# Design review: an antibody Fv against a Bifidobacterium HTH cro/C1-type protein

The target, an HTH cro/C1-type domain-containing protein from Bifidobacterium: MTNKQSMADRWIGATVSRLLKEDGYKYSDMARRMRMPYSTFSAKRHGRSPFSFPEIYAICLITGRDPAEFVPPKSHLRLLPKHPGK

The starting Fv, heavy and light variable domains: VH: QVQLVQSGAEVKETGESLNISCKVSGNKPNLGVISWVRQMPGNGLEWMGRIIALEGEINYRPSFQGHVTISADKSTSTAYLQWRSLKASDTAMYYCARHIVIMGSGYPSILGLEIWGQGTMVTVSS VL: EIVMTQSPLTLPVTPGAPASISCRSSQSLVDSDGDTLLDWYLQKPGQSPQLLIYLASNRASGVPDRFSGSGSGTDFTLKISRVEAEDVGVYYCMQSLEGLDFGQGTRLEIK

This is the structural model for those sequences.
Amino acid sequence: MTNKQSMADRWIGATVSRLLKEDGYKYSDMARRMRMPYSTFSAKRHGRSPFSFPEIYAICLITGRDPAEFVPPKSHLRLLPKHPGK
Amino acid sequence: QVQLVQSGAEVKETGESLNISCKVSGNKPNLGVISWVRQMPGNGLEWMGRIIALEGEINYRPSFQGHVTISADKSTSTAYLQWRSLKASDTAMYYCARHIVIMGSGYPSILGLEIWGQGTMVTVSS
Amino acid sequence: EIVMTQSPLTLPVTPGAPASISCRSSQSLVDSDGDTLLDWYLQKPGQSPQLLIYLASNRASGVPDRFSGSGSGTDFTLKISRVEAEDVGVYYCMQSLEGLDFGQGTRLEIK
């Protein structure tokens, strides 16, 4: 039904990717600071696995970015059906 | 790529106030975590305090608490070190420096000083 | 406050020879994650300090591999395998476990 990659995770990964580029951080350097294999960091940046909140907060401390910039818009959140069994 | 650019040298008299600045420049002007370090003439390095701009948290070495004020302006990506009343013993070189931050076990850790400003020489005569 | 004690305070070295600087802390620098929060810095004449080593043994970006750090707990060593003229300056160890405390510095001189 849904793939293994959520719309929210893809949006967050894309946001990390964009903001690091704007801020002049190499992805390899950020992976090292995150204590994360480069392939794992790449998977998270592309939304194949989620960033945890502590990971996002660490990125905020490193970059000075506000955590609110990583909150996905409502259009990227899946909603559960309102009426079970209908 | 990120640089810390400090305000220029100061020559002051005992009792005067002073505010020196440390501006983050380069691609992105995010402050991060900034410390101030004093080096008195002919002496070693002495940590004065730190500001975590994201959290608004300030930590002072106890001997400097109440003597100096550390602050930041996020809109200009500038950290400040301020004296209300200078003493002759405040004659020194003052550095700002940006901390390394890495991921610890479940939470980020603030480590040592990766990027240093060029220093601001402050001379206080009586 | 953690007292950081360096030795020697002055280190004259023949060019090309190895050098070793010792740093001792008044308490363990191992944090709850098992990381050792000990840095080494070099301040060349007339310059700002620069980071050489962090987490006791990790070289900072751009630092030549002739610099190495070792030690754990309270006893730490910075080694320079082959001293060059540009290595002249004052070396500081620093702890970042509780606040920051620097050692008193070791002046490396070419003789």
């Amino acid at each position: 039904m849904t793939n293994k990659q959520s719309m929210a995770d893809r949006w967050i990964g894309a946001t990390v990717s964009r903001l690091l580029k704007e801020d002049g951080y190499k992805y390899s350097d950020m992976a090292r600071r995150m204590r994360m294999p480069y392939s794992t960091f790449s998977a998270k940046r592309h939304g194949r696995s989620p960033f945890s909140f502590p990971e996002i907060y660490a990125i905020c401390l490193i970059t000075g970015r506000d955590p609110a910039e990583f909150v996905p818009p409502k259009s990227h959140l899946r909603l559960l059906p309102k009426h079970p069994g209908k | 790529q990120v640089q810390l650019v400090q305000s220029g040298a100061e020559v002051k008299e005992t009792g005067e106030s002073l505010n020196i600045s440390c501006k983050v420049s380069g691609n992105k002007p995010n402050l991060g975590v900034i410390s101030w370090v004093r080096q008195m003439p002919g002496n070693g390095l002495e940590w004065m305090g730190r500001i975590i701009a994201l959290e608004g948290e300030i930590n002072y070495r106890p001997s400097f608490q109440g003597h100096v004020t550390i602050s930041a302006d996020k809109s200009t990506s500038t950290a400040y070190l301020q004296w209300r009343s200078l003493k002759a013993s405040d004659t020194a070189m003052y550095y700002c420096a940006r901390h390394i931050v890495i991921m610890g076990s479940g939470y980020p850790s603030i480590l040592g000083l990766e990027i240093w400003g060029q220093g601001t020489m402050v001379t206080v005569s009586s | 406050e953690i007292v950081m004690t360096q030795s020697p305070l002055t280190l004259p070295v023949t060019p090309g020879a190895p050098a070793s600087i010792s740093c001792r802390s008044s308490q363990s620098l191992v944090d709850s994650d098992g990381d050792t929060l000990l840095d080494w810095y070099l301040q060349k004449p007339g310059q700002s300090p620069q980071l050489l080593i962090y987490l006791a043994s990790n070289r900072a970006s751009g630092v030549p591999d002739r610099f190495s750090g070792s030690g754990s707990g309270t006893d730490f060593t910075l080694k320079i395998s082959r001293v060059e003229a540009e290595d002249v300056g004052v070396y500081y160890c620093m702890q970042s476990l509780e606040g920051l405390d620097f050692g008193q510095g070791t002046r490396l001189e070419i003789k």

The site is mostly helical. Target Pro54, Tyr57, Ala58, Leu61 and Ile62 form a largely hydrophobic face, met by the heavy-chain CDR-H2 and CDR-H3 loops. Target Arg33 and Arg35 provide a basic edge, forming salt bridges with heavy-chain Glu114 and light-chain Asp35, respectively. CDR-H1 lies against target Asp23, Thr63 and Gly64.

Residues are numbered sequentially along each chain, not by an antibody scheme. Every structure and outcome here is a computed prediction, not a measurement. Each mutant is built on, and compared with, the best design so far, called the current lead.

## 1. Heavy-chain positions 30 and 102

For this binder, arginine in place of heavy-chain Asn30, together with valine in place of Ile102, is predicted to help binding. In CDR-H1, Asn30 hydrogen-bonds to target Asp23 and rests against Thr63 and Gly64. Arg30 instead lies along target Gly64 and Arg65, despite the like charge, while heavy-chain Lys28 gains a salt bridge to target Glu22. In CDR-H3, the smaller Val102 keeps isoleucine's contacts with target Arg33 and Arg35.

The new salt bridge may contribute, but neither mutation can be credited alone. Both are carried forward in the new lead.

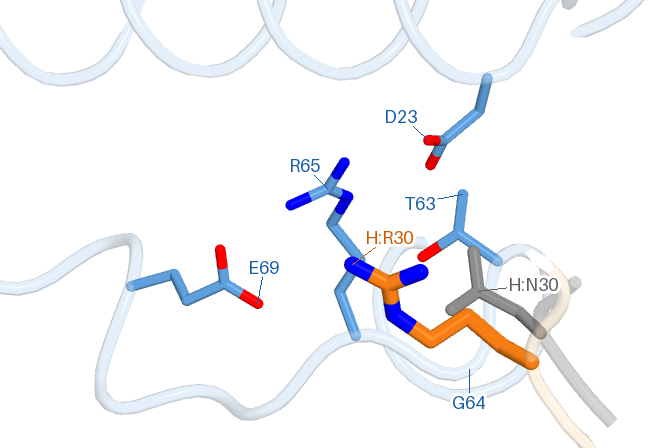
Arginine in place of heavy-chain Asn30 near target Asp23, Thr63, Gly64 and Arg65, with the old side chain gray, the new one orange and target residues blue. The close-ups each come from a single predicted structure, whose polar contacts are dashed; some don't hold up in repeat predictions, and the text doesn't count them.

## 2. Heavy-chain positions 30 and 52

Against the current lead, leucine in place of heavy-chain Arg30 with arginine in place of Ile52 is predicted to be worse. Leu30 keeps the contacts with target Gly64 and Arg65, adds Thr63 and removes the meeting of like charges. In CDR-H2, Ile52 only grazes target Leu61, and Arg52 only grazes Tyr57 and Leu61.

A charge beside this hydrophobic face could be costly, as could losing a polar residue at position 30, but the contacts do not settle it. Neither mutation is kept.

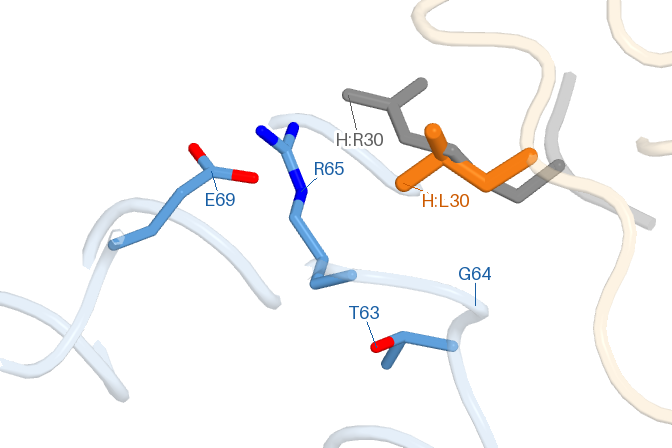
Leucine in place of heavy-chain Arg30, with target Thr63, Gly64, Arg65 and Glu69.

## 3. Heavy-chain positions 30 and 114

When introduced together, histidine in place of heavy-chain Arg30 and tryptophan in place of Glu114 have little effect on predicted binding. His30 still sits against target Gly64 and Arg65. In CDR-H3, Trp114 replaces the salt bridge to target Arg33 with packing against that residue. Heavy-chain Arg98 gains a hydrogen bond to the target Thr63 backbone, and heavy-chain Tyr107 reaches target Leu61.

Aromatic rings pair well with arginine, so the new contacts may offset the lost salt bridge. The lead is unchanged.

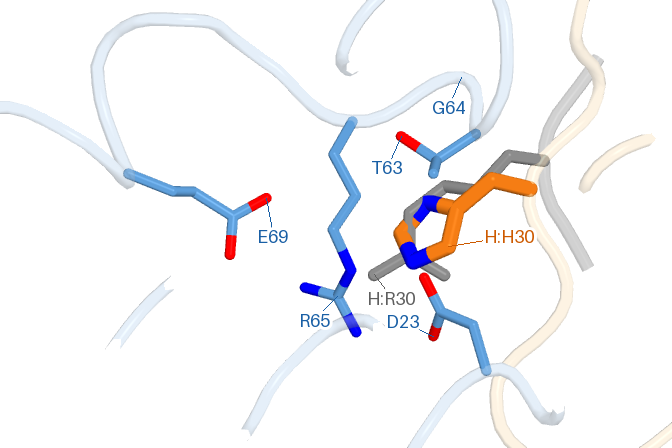
Histidine in place of heavy-chain Arg30, with target Asp23, Thr63, Gly64 and Arg65.

## 4. Heavy-chain position 30

This mutant has lysine in place of heavy-chain Arg30, and predicted affinity is about maintained. Lysine covers the same target residues, Gly64 and Arg65, suggesting that another long basic side chain can do the job without arginine's guanidinium group. Arg30 stays.

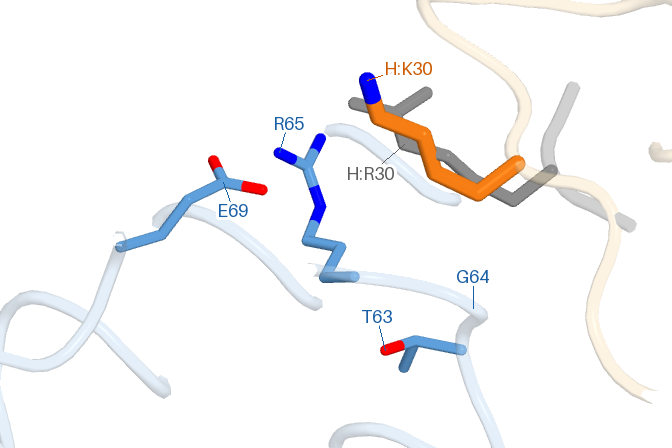
Lysine in place of heavy-chain Arg30, with target Thr63, Gly64, Arg65 and Glu69.

## 5. Heavy-chain position 108

Asparagine in place of heavy-chain Pro108 is predicted to hinder binding severely. This CDR-H3 proline nestles against target Tyr57, Ala58 and Leu61, whereas asparagine loses Tyr57. Heavy-chain Arg30 gains a salt bridge to target Glu69 and heavy-chain Met103 reaches target Ala58, but these do not compensate.

Proline probably both fits the hydrophobic surface and restrains the loop, and a flexible polar residue would do neither well. The lead keeps Pro108.

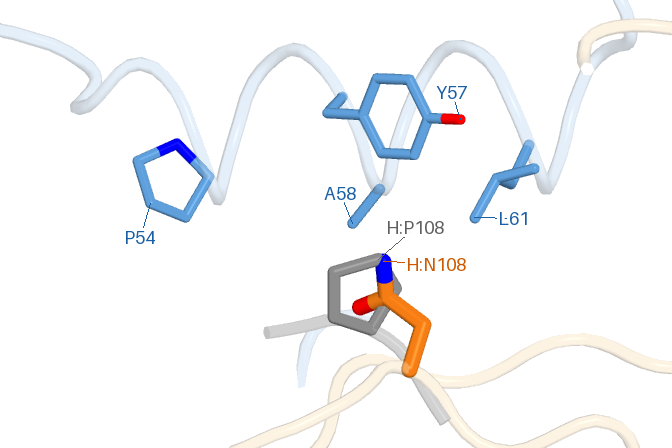
Asparagine in place of heavy-chain Pro108, with target Pro54, Tyr57, Ala58 and Leu61.

## 6. Heavy-chain positions 107 and 108

Relative to the current lead, phenylalanine in place of heavy-chain Tyr107 with valine in place of Pro108 is predicted to be far worse. Tyr107 has no steady target contact, while Phe107 spreads over target Pro54, Tyr57, Ala58 and Leu61. Val108 holds Ala58 and Leu61 but loses Tyr57. Along the loop, heavy-chain Val102 loses target Arg35, and Met103 shifts from target Pro54 to Ala58.

The pattern suggests a displaced CDR-H3 that extra hydrophobic contact cannot rescue. Both mutations are dropped.

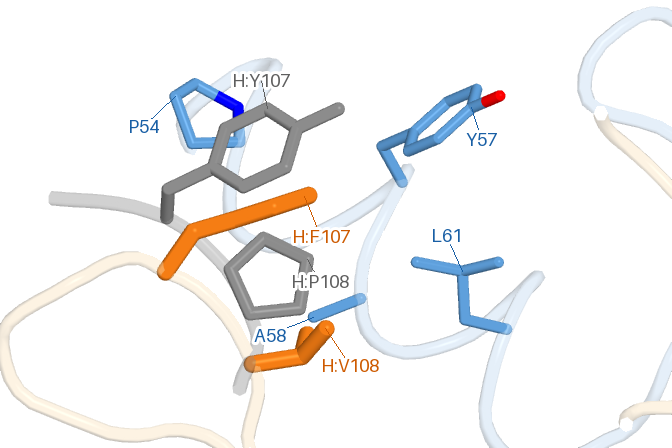
Phenylalanine and valine in place of heavy-chain Tyr107 and Pro108, with target Pro54, Tyr57, Ala58 and Leu61.

## 7. Heavy-chain positions 103 and 108

Introducing phenylalanine in place of heavy-chain Met103 and alanine in place of Pro108 greatly impairs predicted binding. Met103 packs against target Met34 and Pro54, and its backbone hydrogen-bonds to the Arg33 backbone and to Arg35. Phe103 loses the Arg35 bond, keeps the rest and adds target Glu55 and Ala58. Ala108 gives up proline's packing and merely brushes target Leu61.

Alanine seems too small to cover this patch, although the pair does not separate the two effects. The lead stands.

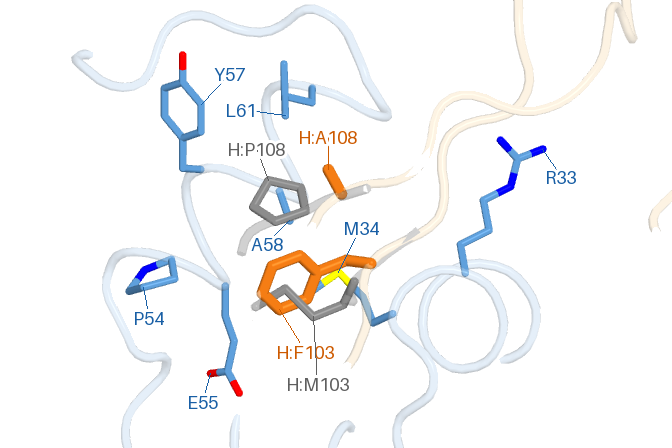
Phenylalanine and alanine in place of heavy-chain Met103 and Pro108, with target Arg33, Met34, Pro54, Tyr57, Ala58 and Leu61.

## 8. Heavy-chain positions 55 and 114

With tyrosine in place of heavy-chain Glu55 and aspartate in place of Glu114, predicted affinity worsens. In CDR-H2, Tyr55 still touches target Tyr57 but lacks glutamate's hydrogen bond to it, and heavy-chain Leu54 loses target Cys60. Asp114 makes no steady contact, presumably being too short to reach target Arg33.

Either lost polar interaction could account for the decline. Both glutamates stay.

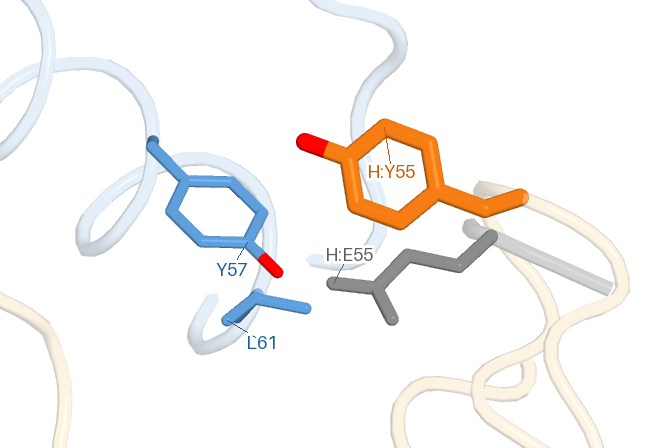
Tyrosine in place of heavy-chain Glu55, with target Tyr57 and Leu61.

## 9. Heavy-chain position 55

For this binder, tryptophan in place of heavy-chain Glu55 is predicted to hinder binding. The ring settles against target Leu61, giving up both the hydrogen bond and the packing with Tyr57. Neighbouring heavy-chain Leu54 loses target Tyr57 and Leu61.

Like tyrosine, tryptophan appears to cost a well-placed hydrogen-bond acceptor while disturbing the leucine beside it. Glu55 is retained.

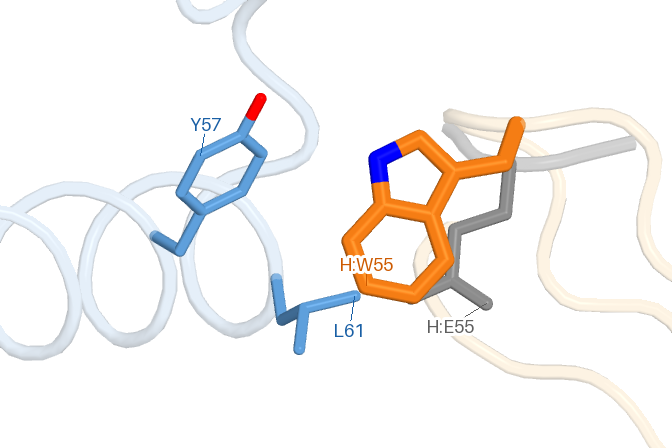
Tryptophan in place of heavy-chain Glu55, with target Tyr57 and Leu61.

## 10. Heavy-chain position 103

Compared with the current lead, phenylalanine in place of heavy-chain Met103 is predicted to be worse. As in mutant 7, it keeps target Arg33, Met34 and Pro54 and adds Glu55 and Ala58, but loses the backbone hydrogen bond to Arg35. A rigid ring may fit less comfortably than flexible methionine, despite touching more of the target.

The decline is smaller than in mutant 7, implying that Ala108 adds a cost there. Met103 stays.

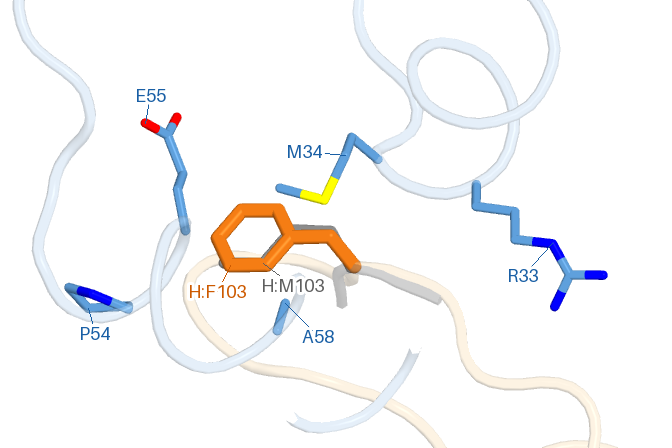
Phenylalanine in place of heavy-chain Met103, with target Arg33, Met34, Pro54, Glu55 and Ala58.

## 11. Heavy-chain position 107

When introduced into this binder, aspartate in place of heavy-chain Tyr107 has essentially no effect on predicted binding. Tyrosine has no steady target contact in this lead, and aspartate only skims target Pro54. Tolerance of such a different side chain suggests a peripheral position. The lead keeps Tyr107.

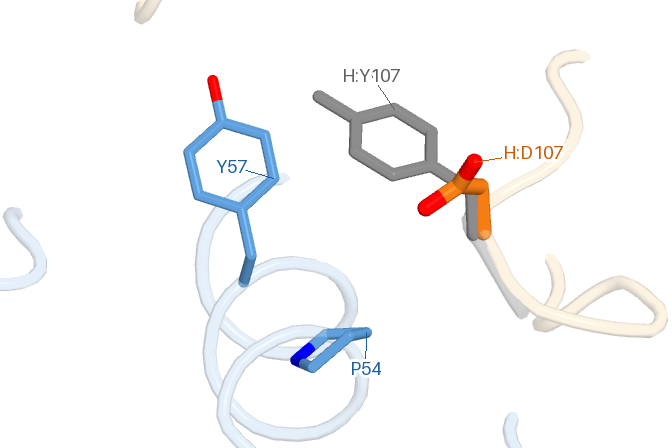
Aspartate in place of heavy-chain Tyr107, with target Pro54 and Tyr57.

## 12. Heavy-chain position 103 and light-chain position 55

This mutant carries tryptophan in place of both heavy-chain Met103 and light-chain Leu55, and predicted affinity falls sharply. In the lead, Met103 sits against target Met34 and Pro54, while Leu55, in CDR-L2, grazes target Arg35. The mutant cannot be placed reliably on the target, so its contacts are unknown.

Excess bulk at position 103 would agree with the phenylalanine result, but the light-chain mutation may share the cost. Neither is kept.

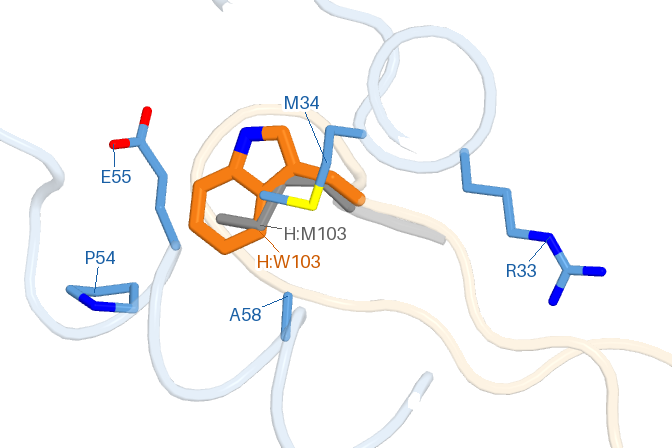
Tryptophan in place of heavy-chain Met103, with target Arg33, Met34, Pro54, Glu55 and Ala58.

## 13. Heavy-chain position 106

Threonine in place of heavy-chain Gly106 is predicted to help binding. Both residues make only marginal contact with target Pro54, but neighbouring heavy-chain Tyr107 now packs against that proline.

The benefit is probably indirect: a branched residue allows fewer backbone conformations than glycine and may steady CDR-H3. Thr106 joins the lead.

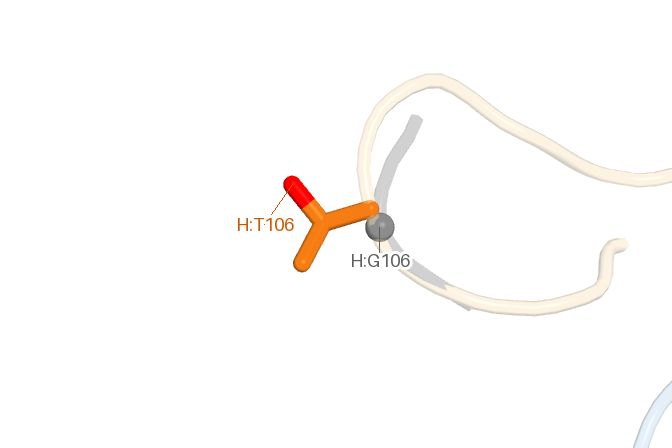
Threonine in place of heavy-chain Gly106, with no target residue close enough to be drawn.

## 14. Heavy-chain position 32

Against the current lead, threonine in place of heavy-chain Gly32 is predicted to be better. In CDR-H1, glycine just brushes target Leu61, while threonine lightly touches Leu61, Ile62, Thr63 and Gly64. Heavy-chain Arg98 loses its hydrogen bond to the target Ile62 backbone.

Threonine may fill a small gap or stiffen the loop, though these light contacts do not fully explain the gain. Thr32 is carried forward.

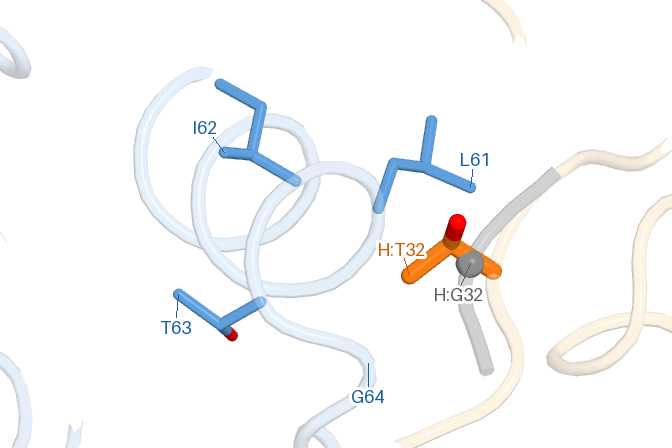
Threonine in place of heavy-chain Gly32, with target Leu61, Ile62, Thr63 and Gly64.

## 15. Heavy-chain positions 104 and 108

Introducing alanine in place of heavy-chain Gly104 and lysine in place of Pro108 greatly impairs predicted binding. Ala104 loses glycine's faint contact with target Arg35, and Lys108 keeps only target Leu61. Heavy-chain Val101 and Val102 lose target Leu61 and Arg35, respectively, while heavy-chain Tyr107 moves from target Pro54 to Tyr57 and Leu61.

CDR-H3 appears to rearrange, and a charged residue is a poor match for the hydrophobic face. The share due to Ala104 is unknown, and both mutations are dropped.

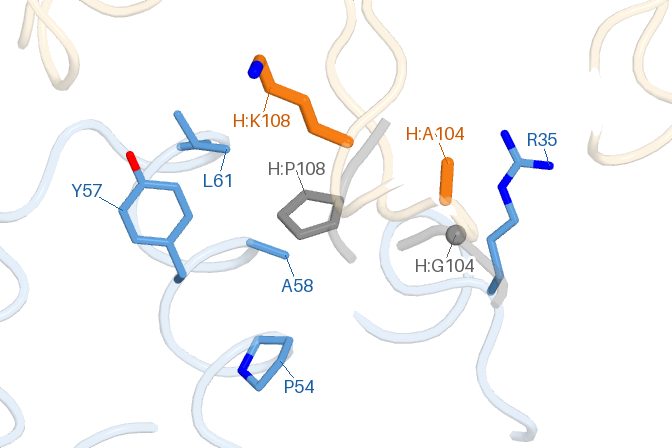
Alanine and lysine in place of heavy-chain Gly104 and Pro108, with target Arg35, Pro54, Tyr57, Ala58 and Leu61.

## The resulting design

The best design overall is mutant 14: VH: QVQLVQSGAEVKETGESLNISCKVSGNKPRLTVISWVRQMPGNGLEWMGRIIALEGEINYRPSFQGHVTISADKSTSTAYLQWRSLKASDTAMYYCARHIVVMGSTYPSILGLEIWGQGTMVTVSS VL: EIVMTQSPLTLPVTPGAPASISCRSSQSLVDSDGDTLLDWYLQKPGQSPQLLIYLASNRASGVPDRFSGSGSGTDFTLKISRVEAEDVGVYYCMQSLEGLDFGQGTRLEIK

It differs from the start by heavy-chain Arg30, Thr32, Val102 and Thr106, and is predicted to bind far better, with a confidently modelled interface. In this model, Arg30 also forms a salt bridge with target Asp23 and a hydrogen bond to the Thr63 backbone.

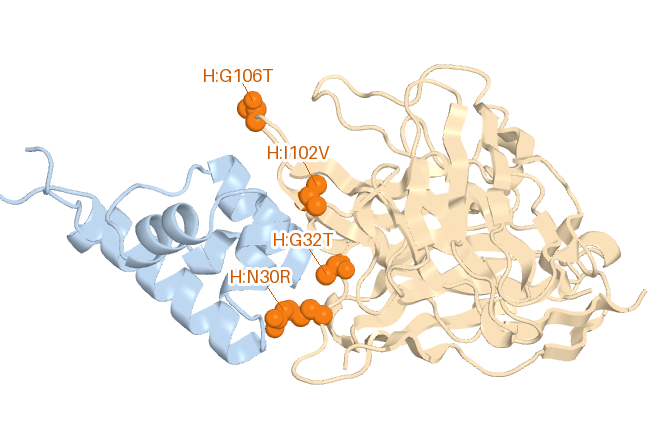
The whole final complex, with the target pale blue, the binder pale orange and side chains that differ from the start as orange spheres.

## What the target wants

The predictions favor close, compact packing on the hydrophobic face. Heavy-chain Pro108 covers target Tyr57, Ala58 and Leu61, supported by heavy-chain Leu54 and Val101. Every mutant replacing this proline fares far worse, although only asparagine is tested alone. Flexible methionine is favored at heavy-chain 103, against target Met34 and Pro54, and glutamate at heavy-chain 55, hydrogen-bonded to target Tyr57.

Around the edges, the best model pairs opposite charges: heavy-chain Lys28 and Arg30 with target Glu22 and Asp23, and heavy-chain Glu114 and light-chain Asp35 with target Arg33 and Arg35. There is some latitude, since lysine serves at heavy-chain 30, histidine there is tolerated together with Trp114, and position 107 accepts aspartate. Threonine is favored over glycine at heavy-chain 32 and 106, possibly through loop shape.

The predictions argue against replacing heavy-chain Pro108, putting aromatic rings at heavy-chain 55 or 103, and adding contacts at the expense of the existing packing and hydrogen bonds.